# Mutational analysis of a nanobody against an AbiEii/AbiGii toxin

The target is a bacterial nucleotidyl transferase of the AbiEii/AbiGii toxin family.

Target sequence: MDTERFDNSLESRPPTLDDLVELCKSLNNRNVKYIVIGGMAVINAGLPRATVDIDIMVDASADNMENVINALMYLPDKAVKELKVTDVENYTVVKVADEIVIDLMKSACGITYEEANKSIYKVKIQDVEIPFASIELLYKMKQTLREKDKSDLLFLEEKLKNKKNQ

Starting nanobody, numbered sequentially along the chain: QVQLQESGGGLVQAGGSLRLSCAASGTDFSRNDYGWYRQAPGKERELVAGILGQRVTVYADSVKGRFTISRDNAKNTVYLQMNSLKPEDTAVYYCAVGEFLNPDGDFYPAYWGQGTQVTVSS

Folding the sequences together gives this model.
Amino acid sequence: MDTERFDNSLESRPPTLDDLVELCKSLNNRNVKYIVIGGMAVINAGLPRATVDIDIMVDASADNMENVINALMYLPDKAVKELKVTDVENYTVVKVADEIVIDLMKSACGITYEEANKSIYKVKIQDVEIPFASIELLYKMKQTLREKDKSDLLFLEEKLKNKKNQ
Amino acid sequence: QVQLQESGGGLVQAGGSLRLSCAASGTDFSRNDYGWYRQAPGKERELVAGILGQRVTVYADSVKGRFTISRDNAKNTVYLQMNSLKPEDTAVYYCAVGEFLNPDGDFYPAYWGQGTQVTVSS
Repeated sequence: MDTERFDNSLESRPPTLDDLVELCKSLNNRNVKYIVIGGMAVINAGLPRATVDIDIMVDASADNMENVINALMYLPDKAVKELKVTDVENYTVVKVADEIVIDLMKSACGITYEEANKSIYKVKIQDVEIPFASIELLYKMKQTLREKDKSDLLFLEEKLKNKKNQ
Repeated sequence: QVQLQESGGGLVQAGGSLRLSCAASGTDFSRNDYGWYRQAPGKERELVAGILGQRVTVYADSVKGRFTISRDNAKNTVYLQMNSLKPEDTAVYYCAVGEFLNPDGDFYPAYWGQGTQVTVSS
């Protein structure tokens, strides 16, 4: 008799840079409206740490979400089959637990995709163009445990201070 | 008849943790979606977390990174792990079964538990 609880995080592994590139390649091939935020964006900005998921902000329209669902079908567990095109509109944060965990949200800190998209930071990694949230947006977001948030905040504050001095 | 029984609530200091449990009976547990809702005094009941199928979970912005919903199909039980609790998390927490976690805006769950009180002191 197995008394252990099921925990979706235990079935997933931490994502790597290659996972981010593959995800974004699939999203780009389907013209998905998205922005990479959270831990992966902080890591790309230069903070050496691990993250447990890939966070993306998306336009929550049904057409865009259909493209998101199709873009995630390459993942081996096909977890995205359980996602409805309206879930991101109806819920603040949606986690899709496949081999890696992908978090989907329509807004962060009161900022919608449309507003955030005016000031994204595009980076080409392994020939894939990836739209990251600006440093300012990242600073506003607190998505993890208290200690992790403090480290991210100090890093982002330093980046913003250096940006102002340029 | 679908019955949901919550447990695990109580009094805890800010920064603490609690784990809520919801035992479900009278339904085919593995086929349903489940959610945790909460209602603070003077406020409307709000979704806190849901598990849609087996691998998709959803969260209110106010609890992301602090709360985790999970399910154990062998025990017909849904859990809410609540970490880094704040006084504003004080509420009655309700388990809900959600064949009706329907995205069209009329997604009140069909069945609710009796609720369990969570009180977070400053």

All structures here are computer models, and all effects on binding are predicted from them rather than measured.

1. The first variant changes nanobody Leu52 to Arg, Val56 to Arg and Phe107 to Tyr. Leu52 grazes target Glu82, Asp87 and Tyr91, and Val56 rests on Glu82; both lie in CDR2. Phe107, in CDR3, makes no steady contact. The variant ranks far worse than the start, which remains the current lead. No reliable pose emerges, so the individual effects are unknown.

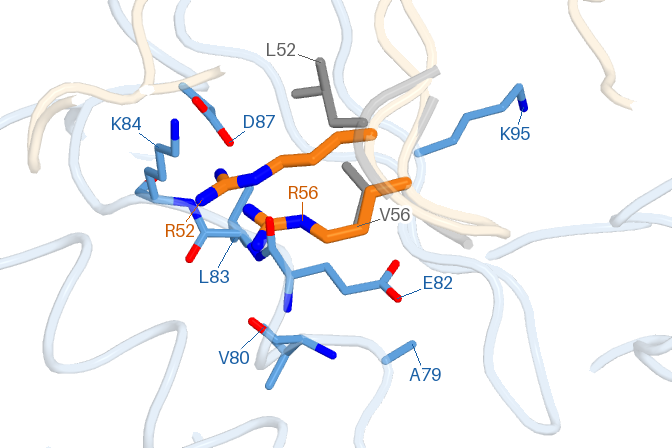
Leu52 to Arg and Val56 to Arg on the starting pose near target Glu82 and Asp87, with old side chains gray, new ones orange and target residues blue. Each close-up shows one of several predicted models, with close polar atoms joined by dashes; the text counts only contacts that most of the models share.

2. CDR2 residue Val58, which packs against target Tyr91 and Val94, becomes Ile. This is predicted to destabilize the complex greatly, and Val stays. The model cannot place the variant with confidence, leaving no contacts to explain why one added methylene group matters so much.

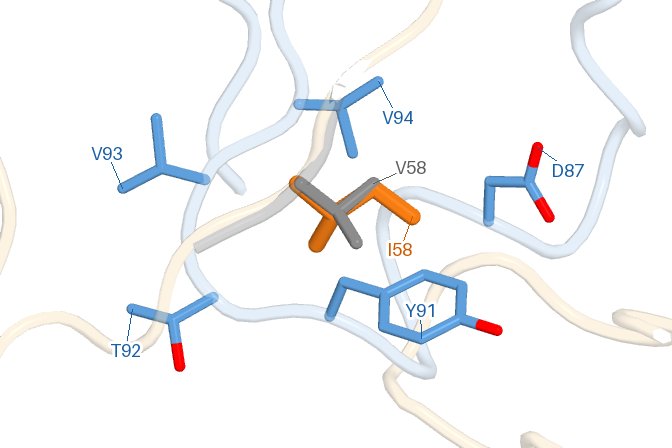
Val58 to Ile on the starting pose, beside target Tyr91 and Val94.

3. Next come Asp33 to Arg, Leu52 to Phe and Arg55 to Lys. Asp33, in CDR1, has no steady partner, and Leu52 makes only glancing contact. Arg55, in CDR2, forms a salt bridge with target Asp77 and hydrogen bonds with Glu82 and Ala97. The variant ranks far better and becomes the current lead. In a shifted pose, Arg33 pairs with target Asp87 and hydrogen-bonds to the Glu82 backbone, despite lying against the like-charged Lys84. Phe52 packs on Asp87 and Tyr91, Lys55 keeps the salt bridge, and the nanobody's Gly53 backbone gains a bond to Glu82. Better charge pairing and fuller packing probably outweigh the contacts lost at target Thr92 and Val93.

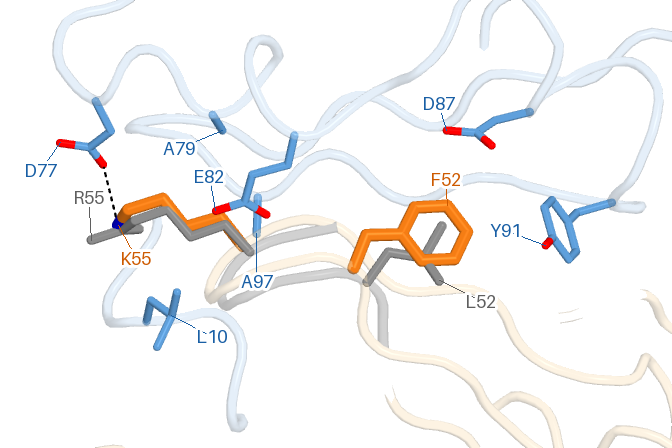
Arg55 to Lys and Leu52 to Phe, with target Asp77, Glu82, Asp87 and Tyr91.

4. Three CDR2 mutations follow: Gln54 to Tyr, Val56 to His and Val58 to Thr. Gln54 and Val56 bond to target Glu82 through their backbones, Val56 also packs on Glu82, Leu83 and Val96, and Val58 meets Tyr91 and Val94. Strong destabilization is predicted, and the lead is unchanged. There is no dependable pose, but making two nonpolar contact residues more polar may contribute.

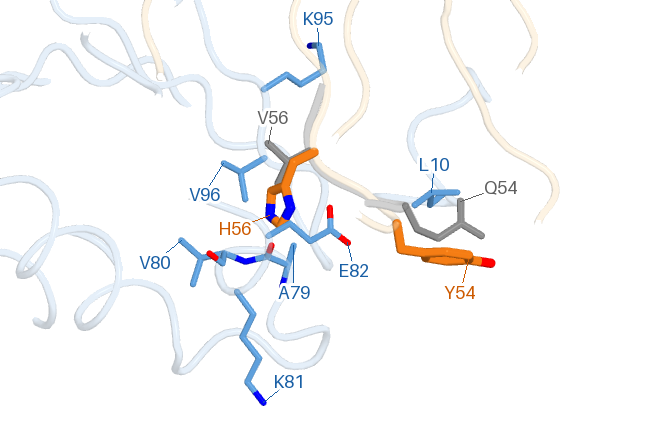
Gln54 to Tyr and Val56 to His on the lead's pose, near target Glu82 and Val96.

5. Phe52, which lies against target Asp87 and Tyr91, reverts to Leu. The variant ranks worse, so Phe is kept. Leu reaches the same two residues, but neighboring Gly53 loses its bond to target Glu82. The broad aromatic ring seems to seat the loop better.

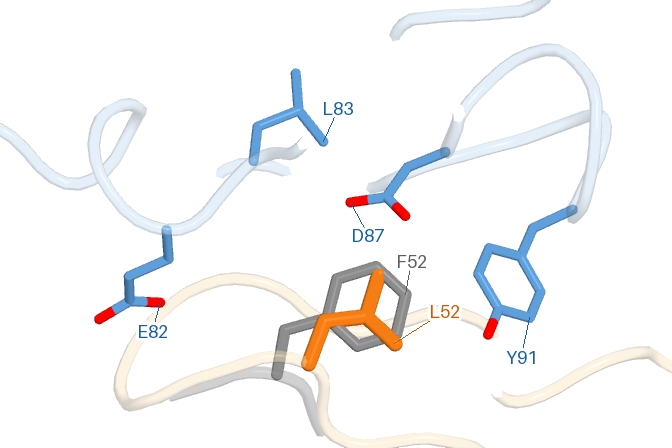
Phe52 to Leu, beside target Asp87 and Tyr91.

6. This variant combines Arg33 to Asn, Phe52 to Lys and Thr57 to Tyr. Arg33 and Phe52 both contact target Asp87, while Thr57, in CDR2, pairs backbone to backbone with target Lys95. It ranks far below the current lead and is dropped. Lys52 takes over the Asp87 salt bridge and Tyr57 packs on Lys95 and Ala97, but Asn33 has no steady contact. The pose shifts, and position 52 leaves Tyr91 as other CDR2 residues leave target Val94 and Val96. A replacement salt bridge apparently cannot offset these losses.

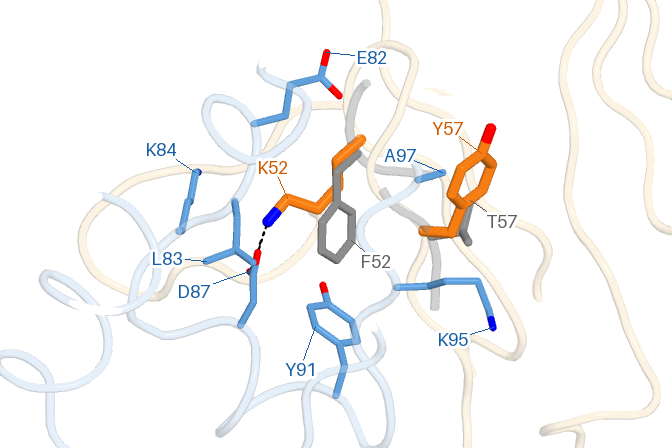
Phe52 to Lys and Thr57 to Tyr, with target Asp87, Tyr91, Lys95 and Ala97.

7. Gln54 to Asn accompanies two CDR3 mutations, Glu99 to Gln and Leu101 to Trp. The backbones of Gln54 and Glu99 bond to target Glu82 and Lys84, respectively, and Leu101 packs on Tyr91. The set is predicted to destabilize the complex markedly and is discarded. Asn54 keeps its bond, Gln99 loses steady contact, and Trp101 lies on Lys84 instead of Tyr91. Either CDR3 change could be responsible.

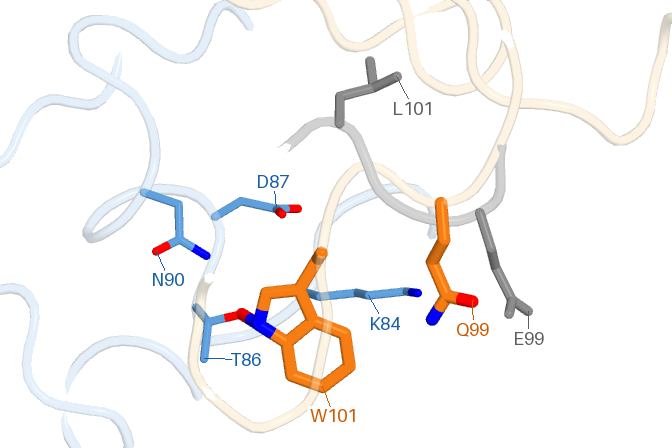
Leu101 to Trp and Glu99 to Gln near target Lys84 and Asn90, with the lead overlaid on the variant's pose.

8. Phe52 to Leu is now joined by Gly53 to Phe and Tyr59 to Trp, all in CDR2. Phe52 covers target Asp87 and Tyr91, the Gly53 backbone bonds to Glu82, and Tyr59 only brushes Val93 and Lys95. The result ranks worse and is set aside. Phe53 packs on Glu82, and Trp59 gains a backbone bond to Val93 and packing on Lys95, yet Leu52 makes little contact. The additions seem insufficient to replace the ring at 52.

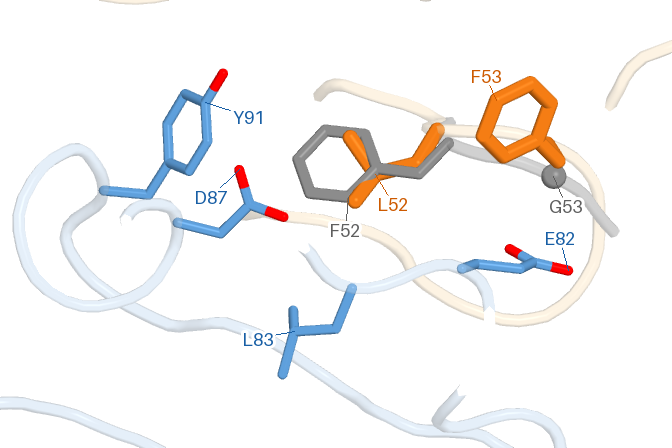
Phe52 to Leu and Gly53 to Phe, with target Glu82, Asp87 and Tyr91.

9. The mutations here are Phe52 to Ile, Gly53 to Ser and Asn102 to Asp. The first two residues touch target Asp87, Tyr91 and Glu82 as before; Asn102, in CDR3, has no steady contact. Destabilization is predicted, and the current lead stands. Ile52 packs only on Tyr91, Ser53 bonds to Glu82, and Asp102 stays free. The pose shifts and nanobody Arg33 loses its hold on Glu82, Lys84 and Asp87, a likely cost.

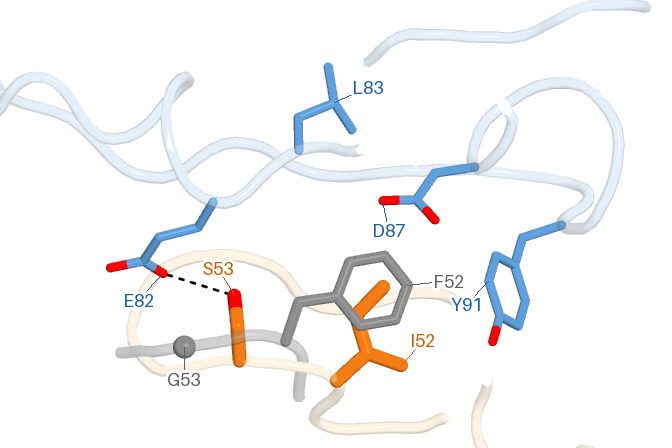
Phe52 to Ile and Gly53 to Ser, near target Glu82, Asp87 and Tyr91.

10. Thr57, whose backbone pairs with that of target Lys95, changes to Tyr on its own. The variant ranks far worse and is not kept. It yields no trustworthy pose. Tyr57 fitted in variant 6, but in a shifted complex that also ranked poorly, so its bulk may be hard to accommodate in the lead's arrangement.

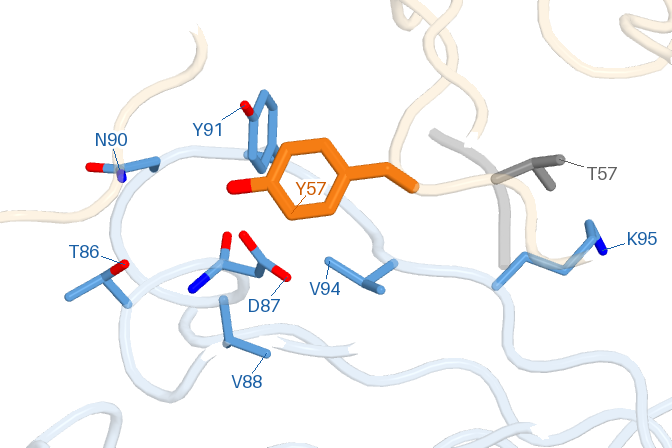
Thr57 to Tyr on the lead's pose, with target Val94 and Lys95.

11. Arg33 to Asn is combined with Lys55 to Tyr and Val58 to Trp. Arg33 and Lys55 form salt bridges with target Asp87 and Asp77, and Val58 packs on Tyr91 and Val94. A large destabilization is predicted, leaving the lead in place. The pose is uncertain, so removal of both charges and crowding by Trp are only possible causes.

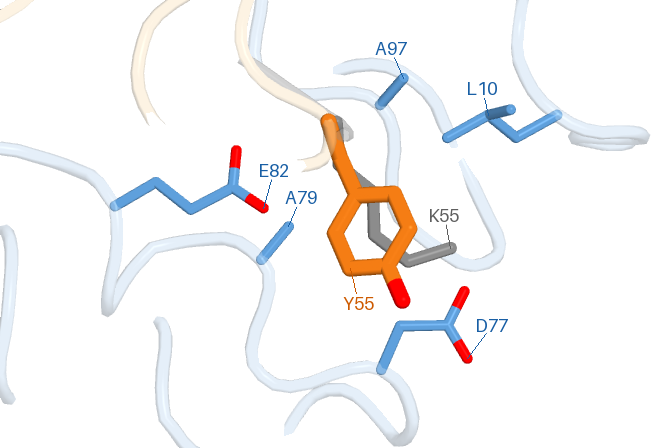
Lys55 to Tyr on the lead's pose, near target Asp77, Ala79 and Ala97.

12. Arg33 reverts to Asp and Lys55 to Arg, while Asn102 becomes Asp. The two basic residues pair with target Asp87 and Asp77; Asn102 has no steady partner. This combination ranks far worse and is rejected. Arg55 preserves its salt bridge and Asp102 remains free, but Asp33 merely grazes target Lys84, and nanobody Gly53 and Val56 lose their bonds to target Glu82. The charge reversal at 33 is the likeliest cause, though it is not tested alone.

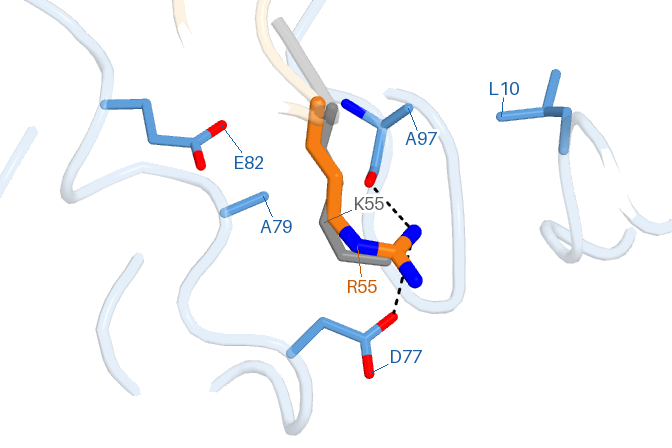
Lys55 to Arg, with target Asp77, Glu82 and Ala97.

13. Phe52 to Ile comes with Gln54 to Arg and Asn102 to Thr. Phe52 packs on target Asp87 and Tyr91, Gln54 bonds to Glu82 through its backbone, and Asn102 makes no lasting contact. The variant ranks worse, and the lead holds. Each new residue keeps its predecessor's contacts, but the pose shifts and nanobody Arg33 disengages. The parallel with variant 9 points toward their shared Ile52.

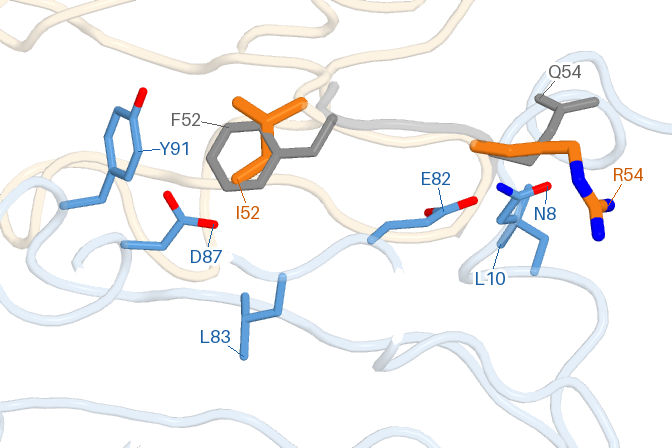
Phe52 to Ile and Gln54 to Arg, near target Glu82, Asp87 and Tyr91.

14. Val58, still against target Tyr91 and Val94, changes to Ile in the current lead. The mutation is predicted to stabilize the complex and is carried forward. Ile touches the same residues and may fill the space between them more fully. The same mutation ranked far worse in variant 2, so its effect appears to depend on the changes made at 33, 52 and 55, perhaps through the altered pose.

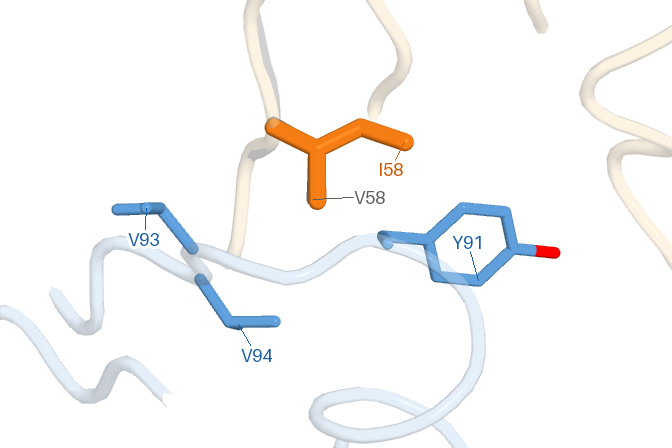
Val58 to Ile, beside target Tyr91 and Val94.

15. This variant carries Thr57 to Ser, Phe107 to Leu and Pro109 to Arg. Thr57 bonds to the backbone of target Lys95, whereas the two CDR3 residues have no steady target contact. It ranks better and becomes the current lead. Ser57 keeps the backbone bond, and neither Leu107 nor Arg109 engages the target. These contacts do not explain the gain, and no one mutation can be credited.

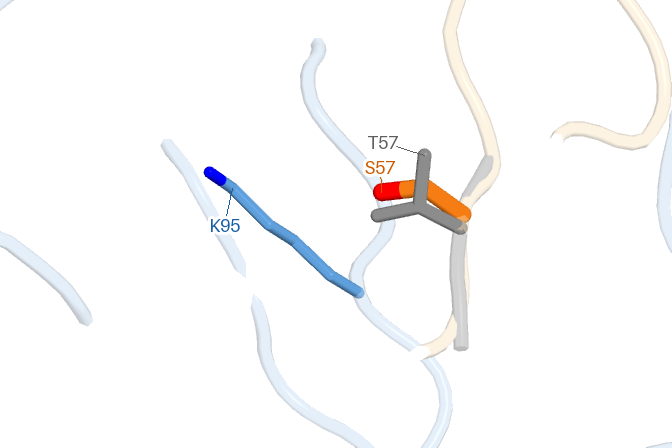
Thr57 to Ser, next to target Lys95.

16. Phe52, packed on target Asp87 and Tyr91, changes to Ile alone. The model predicts a destabilized complex, so Phe remains. Ile retains Asp87 but loses Tyr91. As the pose shifts, nanobody Arg33 and Gly53 lose their bonds to target Glu82, and Arg33 leaves Lys84. Despite new contacts elsewhere, this suggests that the ring helps position its neighbors.

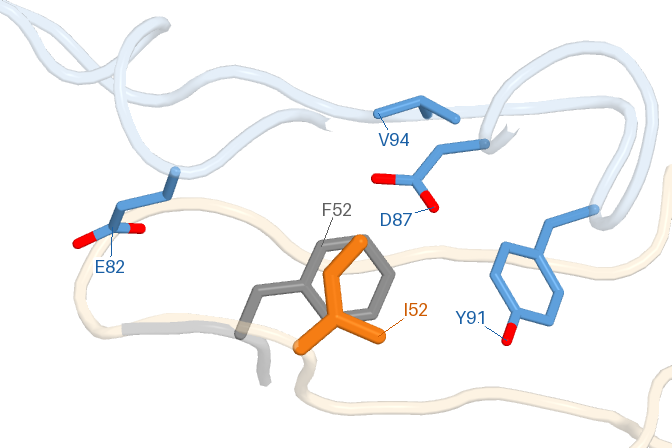
Phe52 to Ile, with target Glu82, Asp87 and Tyr91.

17. Phe52 to Arg is combined with Val56 to Asn and Phe100 to Asp. Phe52 rests on target Asp87 and Tyr91, Val56 on Glu82 and Val96, and Phe100, in CDR3, on Asn90. The variant ranks far worse and is not adopted. No convincing pose is found, though replacing three nonpolar packing residues with polar ones is a plausible cause.

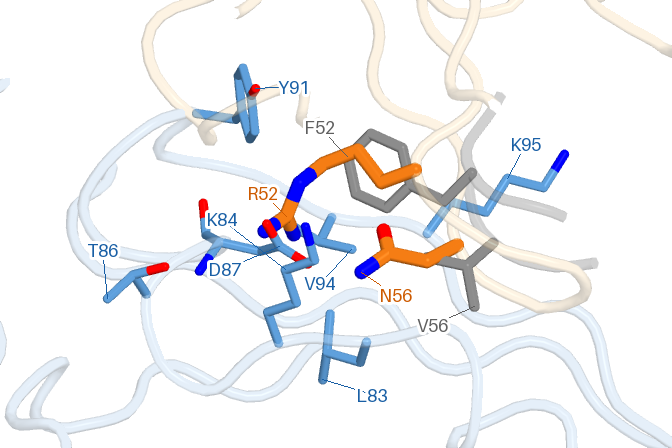
Phe52 to Arg and Val56 to Asn on the lead's pose, near target Asp87 and Tyr91.

The best design overall is variant 15, which ranks far better than the start and has a confidently predicted interface. It carries Asp33 to Arg, Leu52 to Phe, Arg55 to Lys, Thr57 to Ser, Val58 to Ile, Phe107 to Leu and Pro109 to Arg.

Final sequence: QVQLQESGGGLVQAGGSLRLSCAASGTDFSRNRYGWYRQAPGKERELVAGIFGQKVSIYADSVKGRFTISRDNAKNTVYLQMNSLKPEDTAVYYCAVGEFLNPDGDLYRAYWGQGTQVTVSS

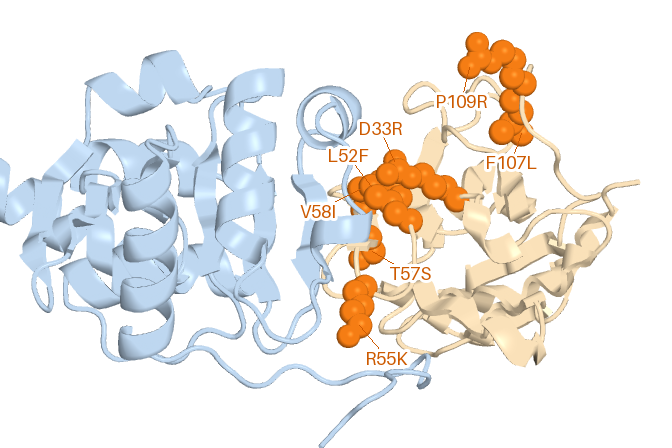
The final complex, with the target pale blue, the nanobody pale orange and side chains that differ from the start as orange spheres.

The predictions favor a binder that surrounds target Tyr91 with nonpolar side chains and pairs basic residues with the nearby aspartates. Phe52 has the clearest support, outranking both Leu and Ile in single mutations. Ile58 is preferred to Val with Arg33, Phe52 and Lys55 in place, and nanobody Leu47, Leu101 and Pro103 complete the packing on Tyr91. Arg33 pairs with target Asp87, and either Lys or Arg at 55 reaches Asp77. The nanobody backbone from 53 to 57 bonds to target Glu82, Lys95 and Ala97, with compact Val at 56 and small Ser or Thr at 57.

The predictions disfavor Tyr57 and the replacement of Phe52. On weaker evidence from combined mutations, they also disfavor removing the positive charge at 33, placing polar residues at 56, and disturbing the CDR3 contacts at 99 to 101.